Q: The target is prefoldin subunit alpha from Candidatus Naiadarchaeales.

Target sequence: MAKEHKKSEKPHSEEEKFQRKYMEYNLYRNQMQGFSEELSTIAETARAMNTARETLENFDKLKENPDVLIPIGAQTFAHAKITDLKNVLVNVGANTILKKDVPKALETISNQLKELEEARTKIETNMKELAEKMEEMEPELEEYAAKLRGKEK

Starting minibinder: SDPDAEATYTFEFTVPAGDDTVDALAEAASAAAARRGLDLDSEDVYVVLPMGSGPDADLNLLFGPPDDPDRVVQVRLRRLSPDRWRARADVYRQ

In silico complex, binder last:
Amino acid sequence: MAKEHKKSEKPHSEEEKFQRKYMEYNLYRNQMQGFSEELSTIAETARAMNTARETLENFDKLKENPDVLIPIGAQTFAHAKITDLKNVLVNVGANTILKKDVPKALETISNQLKELEEARTKIETNMKELAEKMEEMEPELEEYAAKLRGKEK
Amino acid sequence: SDPDAEATYTFEFTVPAGDDTVDALAEAASAAAARRGLDLDSEDVYVVLPMGSGPDADLNLLFGPPDDPDRVVQVRLRRLSPDRWRARADVYRQ
Repeated sequence: MAKEHKKSEKPHSEEEKFQRKYMEYNLYRNQMQGFSEELSTIAETARAMNTARETLENFDKLKENPDVLIPIGAQTFAHAKITDLKNVLVNVGANTILKKDVPKALETISNQLKELEEARTKIETNMKELAEKMEEMEPELEEYAAKLRGKEK
Repeated sequence: SDPDAEATYTFEFTVPAGDDTVDALAEAASAAAARRGLDLDSEDVYVVLPMGSGPDADLNLLFGPPDDPDRVVQVRLRRLSPDRWRARADVYRQ
């Protein structure tokens, strides 16, 4: 007659269960911080791309060889002329720079902005899901933290 | 207003939307500024890059030679309607 062996689940101490849940919560916080940093990078990249797009859109307001001020860093500008209003050099990724006419360059920037928007939406969805998980855990963690404060009195 | 500017002027002008080149905008802004007692040389203009809509302006122009003026005037232009523009001119002196 074969005996059935069931492995009983050992109870964990209340303190050990709290520490495990607190560690899980901190892993979620670290993920949230990572997503937040990605959003900041996306926003900065989108801002730079919109600046380039708006400059290129205004090229048709310029005469040939216009006098311009070019930023060289530290709020310092150099006098220059734009010698080619029909073509620009565009970094298309992987440190590859291509010469494109203005309409093609605008199309490239528009496509890159669309990709950034899709990435932003995906990250925001992930952050919402993490925030919901963390919100569900907070009452339990706060209750246990209050118990620990009461024991110290 | 800019605390480093000696003077600030605000005025409006019109340029037809089909003819709103930078040269046309600079000439119209110069004429409008003259009516307020601000003398701008519309042939001594630099376009500040990058171009485009920012929080303060749609175009940013610098009047006068940046190297050697007693006076430099930064003119920020905002489009109010297809033909109508607002200028804010900030005067700086050395």

A: Every structure and every effect on binding here is a computer prediction, not a measurement.

Q: What does D20N do in the binder?

A: Predicted binding is weaker, so the starting design remains the current lead. Asp20 sits in a loop and just grazes the target's Lys61, whereas the Asn20 variant has no reliable placement on the target. Removing a negative charge near that lysine may cost some attraction.

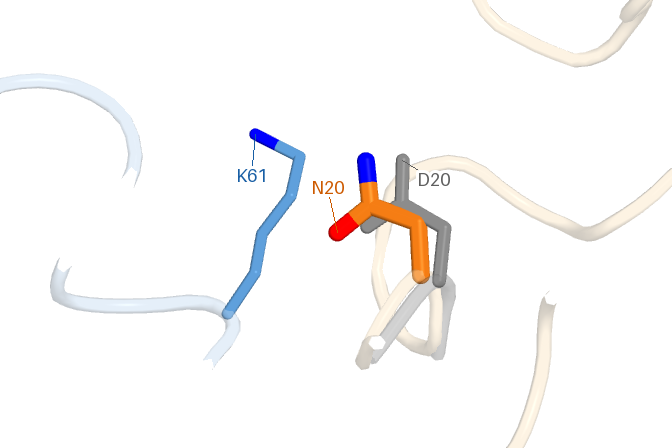
D20N beside target Lys61, with the old side chain gray, the new one orange and target residues blue. These views use one predicted model apiece and draw its polar contacts as dashes; only those that persist from model to model count as bonds in the text.

Q: What about L49P, L62I and P66R together?

A: The variant ranks far lower and is dropped, with its binding geometry uncertain. Originally, binder Leu49 rests against target Val68 and forms a backbone hydrogen bond with target Leu69, which binder Leu62 also touches. Binder Pro66 has no stable contact. Proline lacks a backbone NH and could disrupt the pairing at position 49, but the three effects cannot be separated.

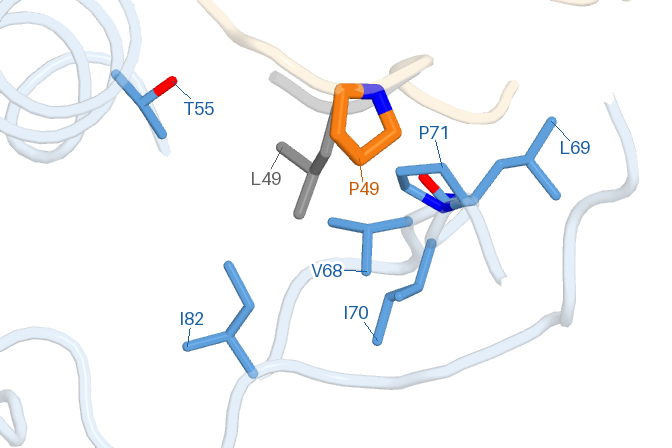
L49P overlaid on the earlier pose, near target Val68, Leu69 and Ile70.

Q: And D20N combined with V48Y and D90H?

A: That is a predicted gain, and all three enter the current lead. In the binder's second strand, Tyr48 lies against target Leu69 and Phe77, as valine did. Binder Asn20 skims target Lys61, and position 90, in the fifth strand, has no lasting contact either way. The aromatic ring may cover the hydrophobic patch better, though no variant isolates it.

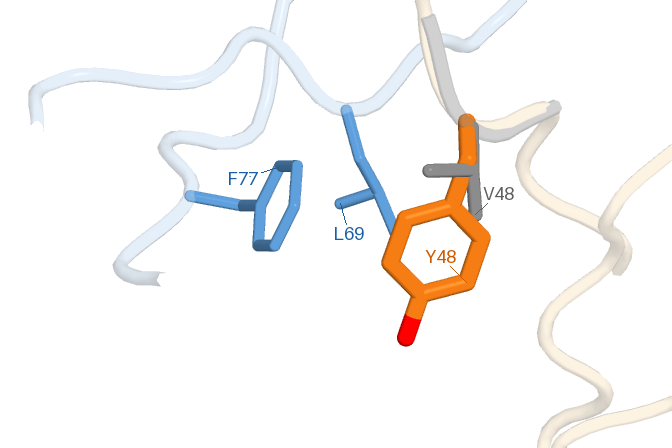
V48Y with target Leu69 and Phe77.

Q: How does P66L fare?

A: Predicted binding is about the same, so the binder keeps Pro66. Leucine at this loop position reaches target His79, a contact proline lacks, but it brings no evident benefit.

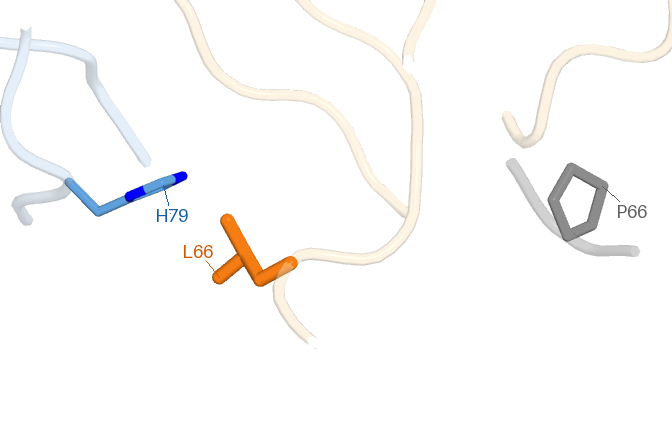
P66L near target His79, with the old binder overlaid on the new pose.

Q: What happens with V47H?

A: It brings a large predicted loss, and Val47 stays. This second-strand valine makes backbone hydrogen bonds with target Asp67 and Leu69, pairing strand to strand. With histidine, the binder cannot be placed with confidence. A bulkier, more polar ring may fit poorly beside that pairing.

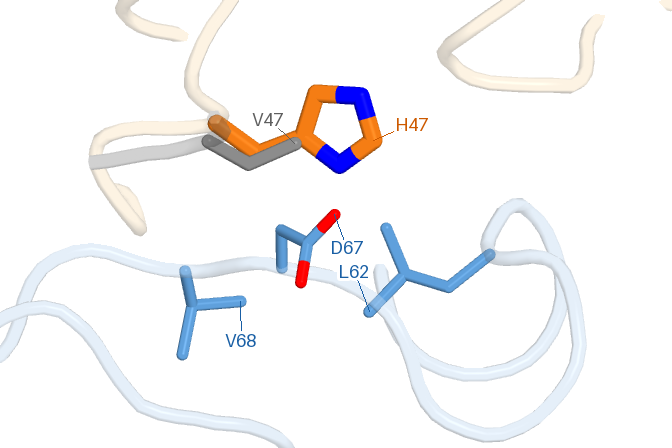
V47H with target Leu62, Asp67 and Val68.

Q: And P65M?

A: It ranks higher and joins the current lead. Neither proline nor methionine at this loop position holds a steady contact with the target, so the contacts do not explain the gain.

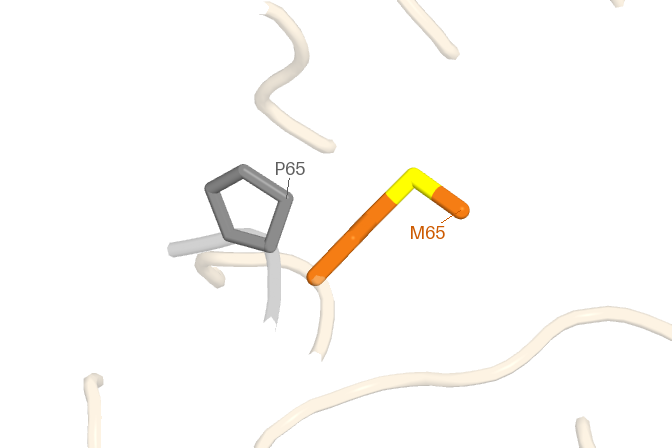
P65M, with no target residue close enough to draw.

Q: What comes of Y48V, M51P and L62M together?

A: Predicted binding is much weaker, no dependable pose emerges, and none is kept. In the current lead, binder Tyr48 and Leu62 both touch target Leu69, with Tyr48 also covering Phe77. The binder's loop residue Met51 hydrogen-bonds through its backbone to target Thr55 and nestles against Thr55, Asn58 and Leu62. Proline could disturb those bonds, although the other changes may share the blame.

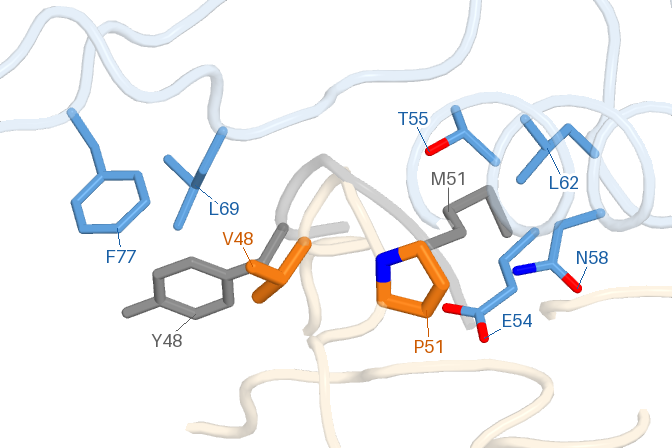
M51P and Y48V with target Thr55, Asn58, Leu62, Leu69 and Phe77.

Q: What does L59I do?

A: It ranks far lower, so Leu59 remains. Both side chains, in the binder's third strand, only brush target Lys61, leaving the loss unexplained by the contacts.

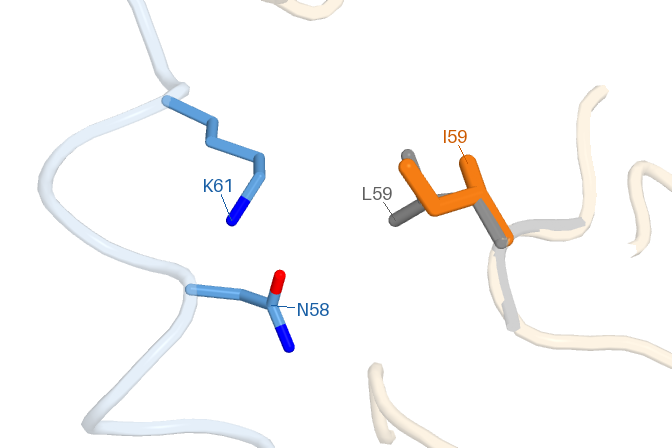
L59I near target Asn58 and Lys61.

Q: How about T21R?

A: Predicted binding is stronger, and Arg21 is carried forward. Like threonine, this loop arginine hardly meets target Lys61. The differences lie elsewhere: binder Asn20 now leans on target Lys61 and binder Val22 on target Leu62, while binder Met51 loses its packing against target Thr55. The benefit may therefore come indirectly, from a resettled loop.

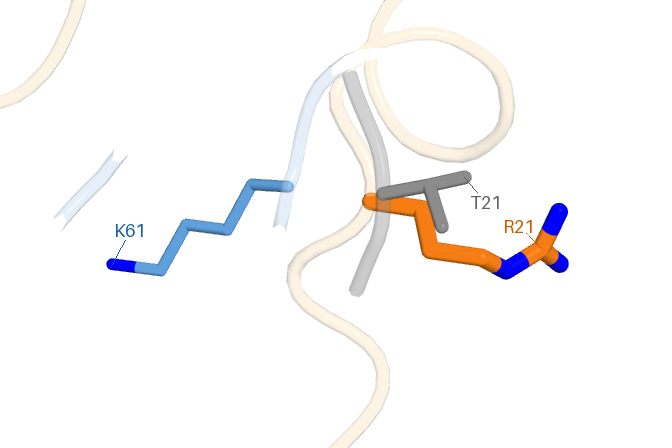
T21R beside target Lys61.

Q: And L49I?

A: The result is a predicted loss, so the binder keeps Leu49. Isoleucine retains the backbone bond to target Leu69 and the contact with Val68, and adds target Thr55 and Ile70. Binder Val47 also picks up target Leu62. The extra contacts do not account for a loss; perhaps branching next to the backbone suits this loop poorly.

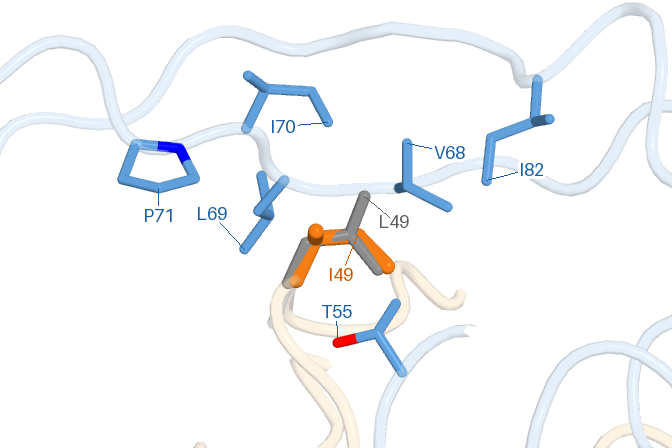
L49I among target Thr55, Val68, Leu69 and Ile70.

Q: What is the effect of P50Y?

A: The variant ranks much lower and is set aside. The binder's Pro50 sits against Thr51 in a target helix, while tyrosine leaves the complex without a trustworthy pose. The loop may need proline's rigidity, its compactness or both.

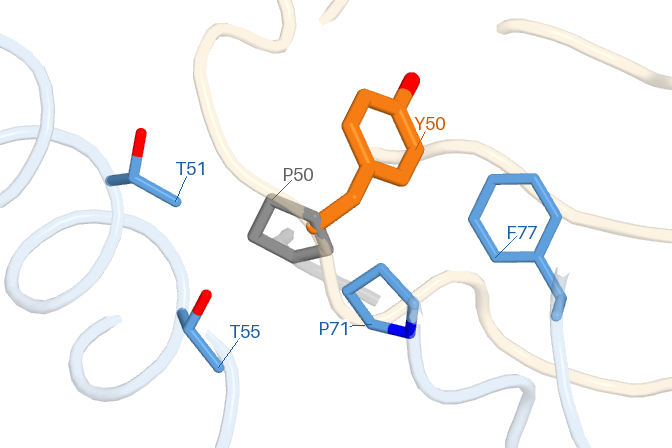
P50Y with target Thr51, Thr55, Pro71 and Phe77.

Q: What about M51R?

A: There is a large predicted loss, and Met51 stays. Methionine lies against target Asn58 and Leu62 while its backbone bonds to Thr55. The arginine variant has no convincing placement, possibly because a charged group is costly in this partly hydrophobic site.

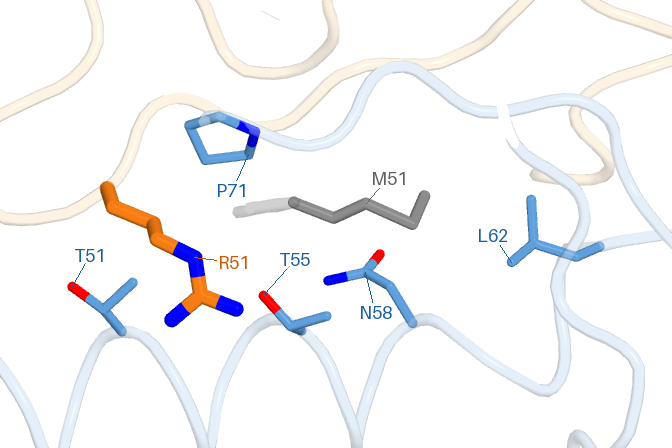
M51R overlaid on the earlier pose, near target Thr55, Asn58 and Leu62.

Q: How does D23W turn out?

A: Predicted binding is weaker, so the current lead stands. Asp23, in the binder's first helix, has no consistent contact, whereas tryptophan reaches target Lys63 and Pro66. That added surface may not repay the loss of a negative charge near the target's lysines.

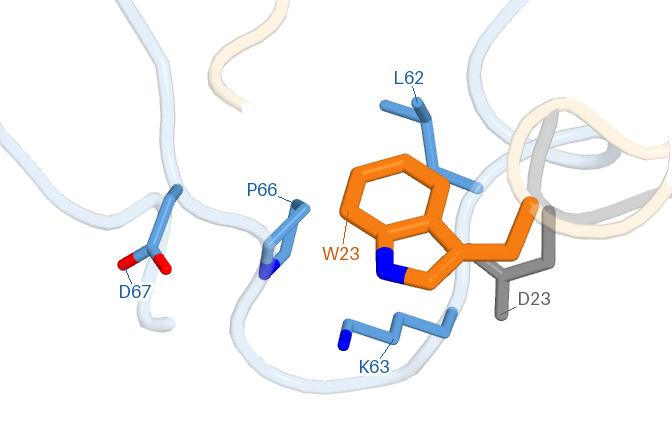
D23W with target Leu62, Lys63, Pro66 and Asp67.

Q: And N20D?

A: It ranks higher, returning the original aspartate to the current lead. Asn20 already rests against target Lys61; Asp20 keeps that contact and adds a salt bridge. Binder Val47 also regains contact with target Leu62. Charge pairing is a plausible reason and agrees with the loss from D20N alone, suggesting that the earlier three-change variant gained despite its asparagine.

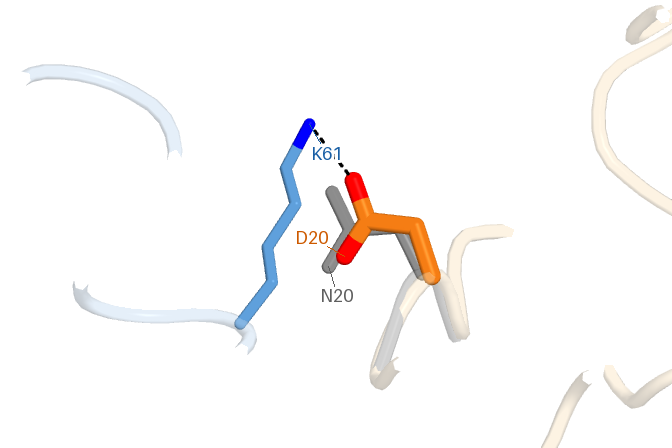
N20D beside target Lys61.

Q: What does M51Y do?

A: Predicted binding is far weaker, and methionine is retained. Tyrosine touches target Glu54, Thr55 and Asn58 and keeps a hydrogen bond to Thr55. However, it loses the backbone-to-backbone bond with that residue and the contact with target Leu62. A rigid ring may be unable to follow methionine's flexible path toward that leucine.

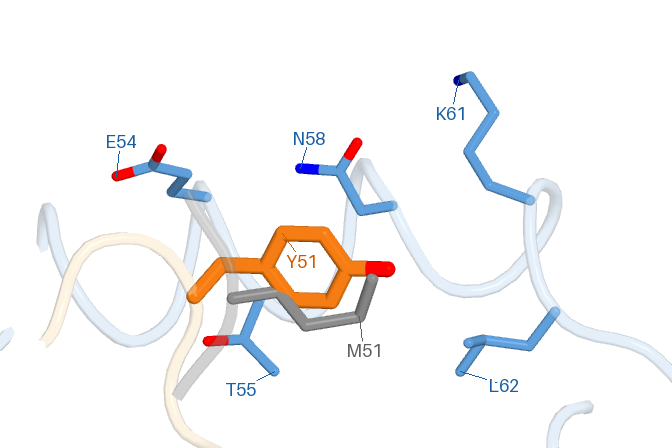
M51Y among target Glu54, Thr55, Asn58 and Leu62.

Q: How does V47F fare?

A: It ranks far lower and is not kept. Phenylalanine preserves valine's backbone bonds to target Asp67 and Leu69 and its contact with Leu62, while also pressing against target Pro66, Asp67 and Val68. Together with the histidine result, this suggests that a ring is too bulky here.

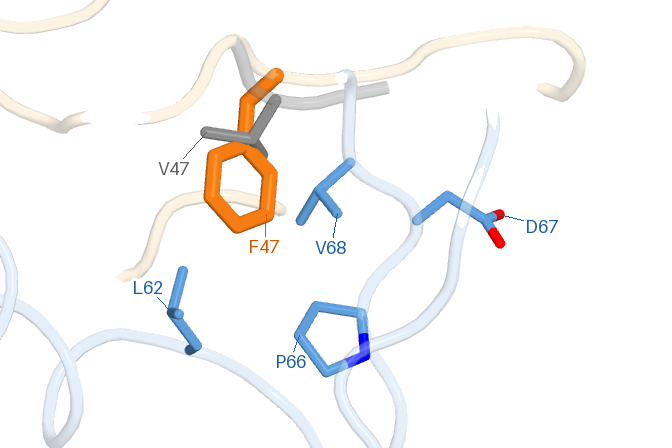
V47F with target Leu62, Pro66, Asp67 and Val68.

Q: Which design is best overall?

A: The one carrying T21R, V48Y, P65M and D90H, with Asp20 restored. It ranks far higher than the start, and its interface is predicted with confidence.

Final sequence: SDPDAEATYTFEFTVPAGDDRVDALAEAASAAAARRGLDLDSEDVYVYLPMGSGPDADLNLLFGMPDDPDRVVQVRLRRLSPDRWRARAHVYRQ

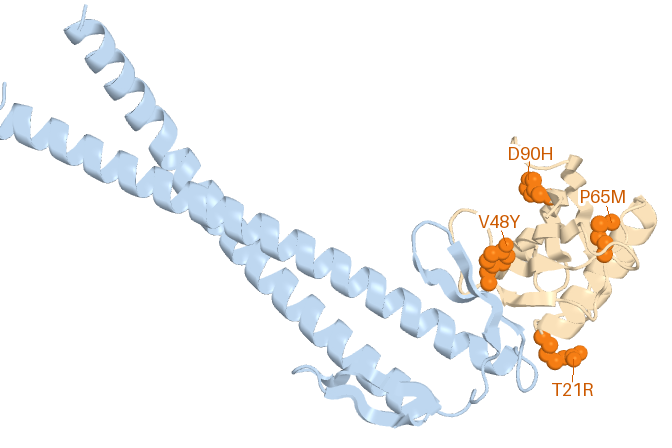
The final complex, with the target pale blue, the binder pale orange and side chains that differ from the start as orange spheres.

Q: What does this target want from a binder?

A: The predictions favor an interface built on binder positions 46 to 51, with the backbones of Val47 and Leu49 pairing with the target strand at Asp67 and Leu69. Binder Tyr46, Tyr48 and Leu62 supply aromatic and hydrophobic cover for target Leu69, with the tyrosines also reaching His79 and Phe77, respectively. Beside target Lys61, the binder does best with an acidic residue at 20, while its Val22 adds packing and a backbone bond.

They also favor a small hydrophobic side chain at binder position 47, leucine at 49, compact proline at 50 and flexible, nonpolar methionine at 51. They argue against rings at 47, tyrosine at 50, arginine or tyrosine at 51, isoleucine at 49 or 59 and, less certainly, proline where the backbone hydrogen-bonds to the target. Added contacts alone do not ensure stronger predicted binding.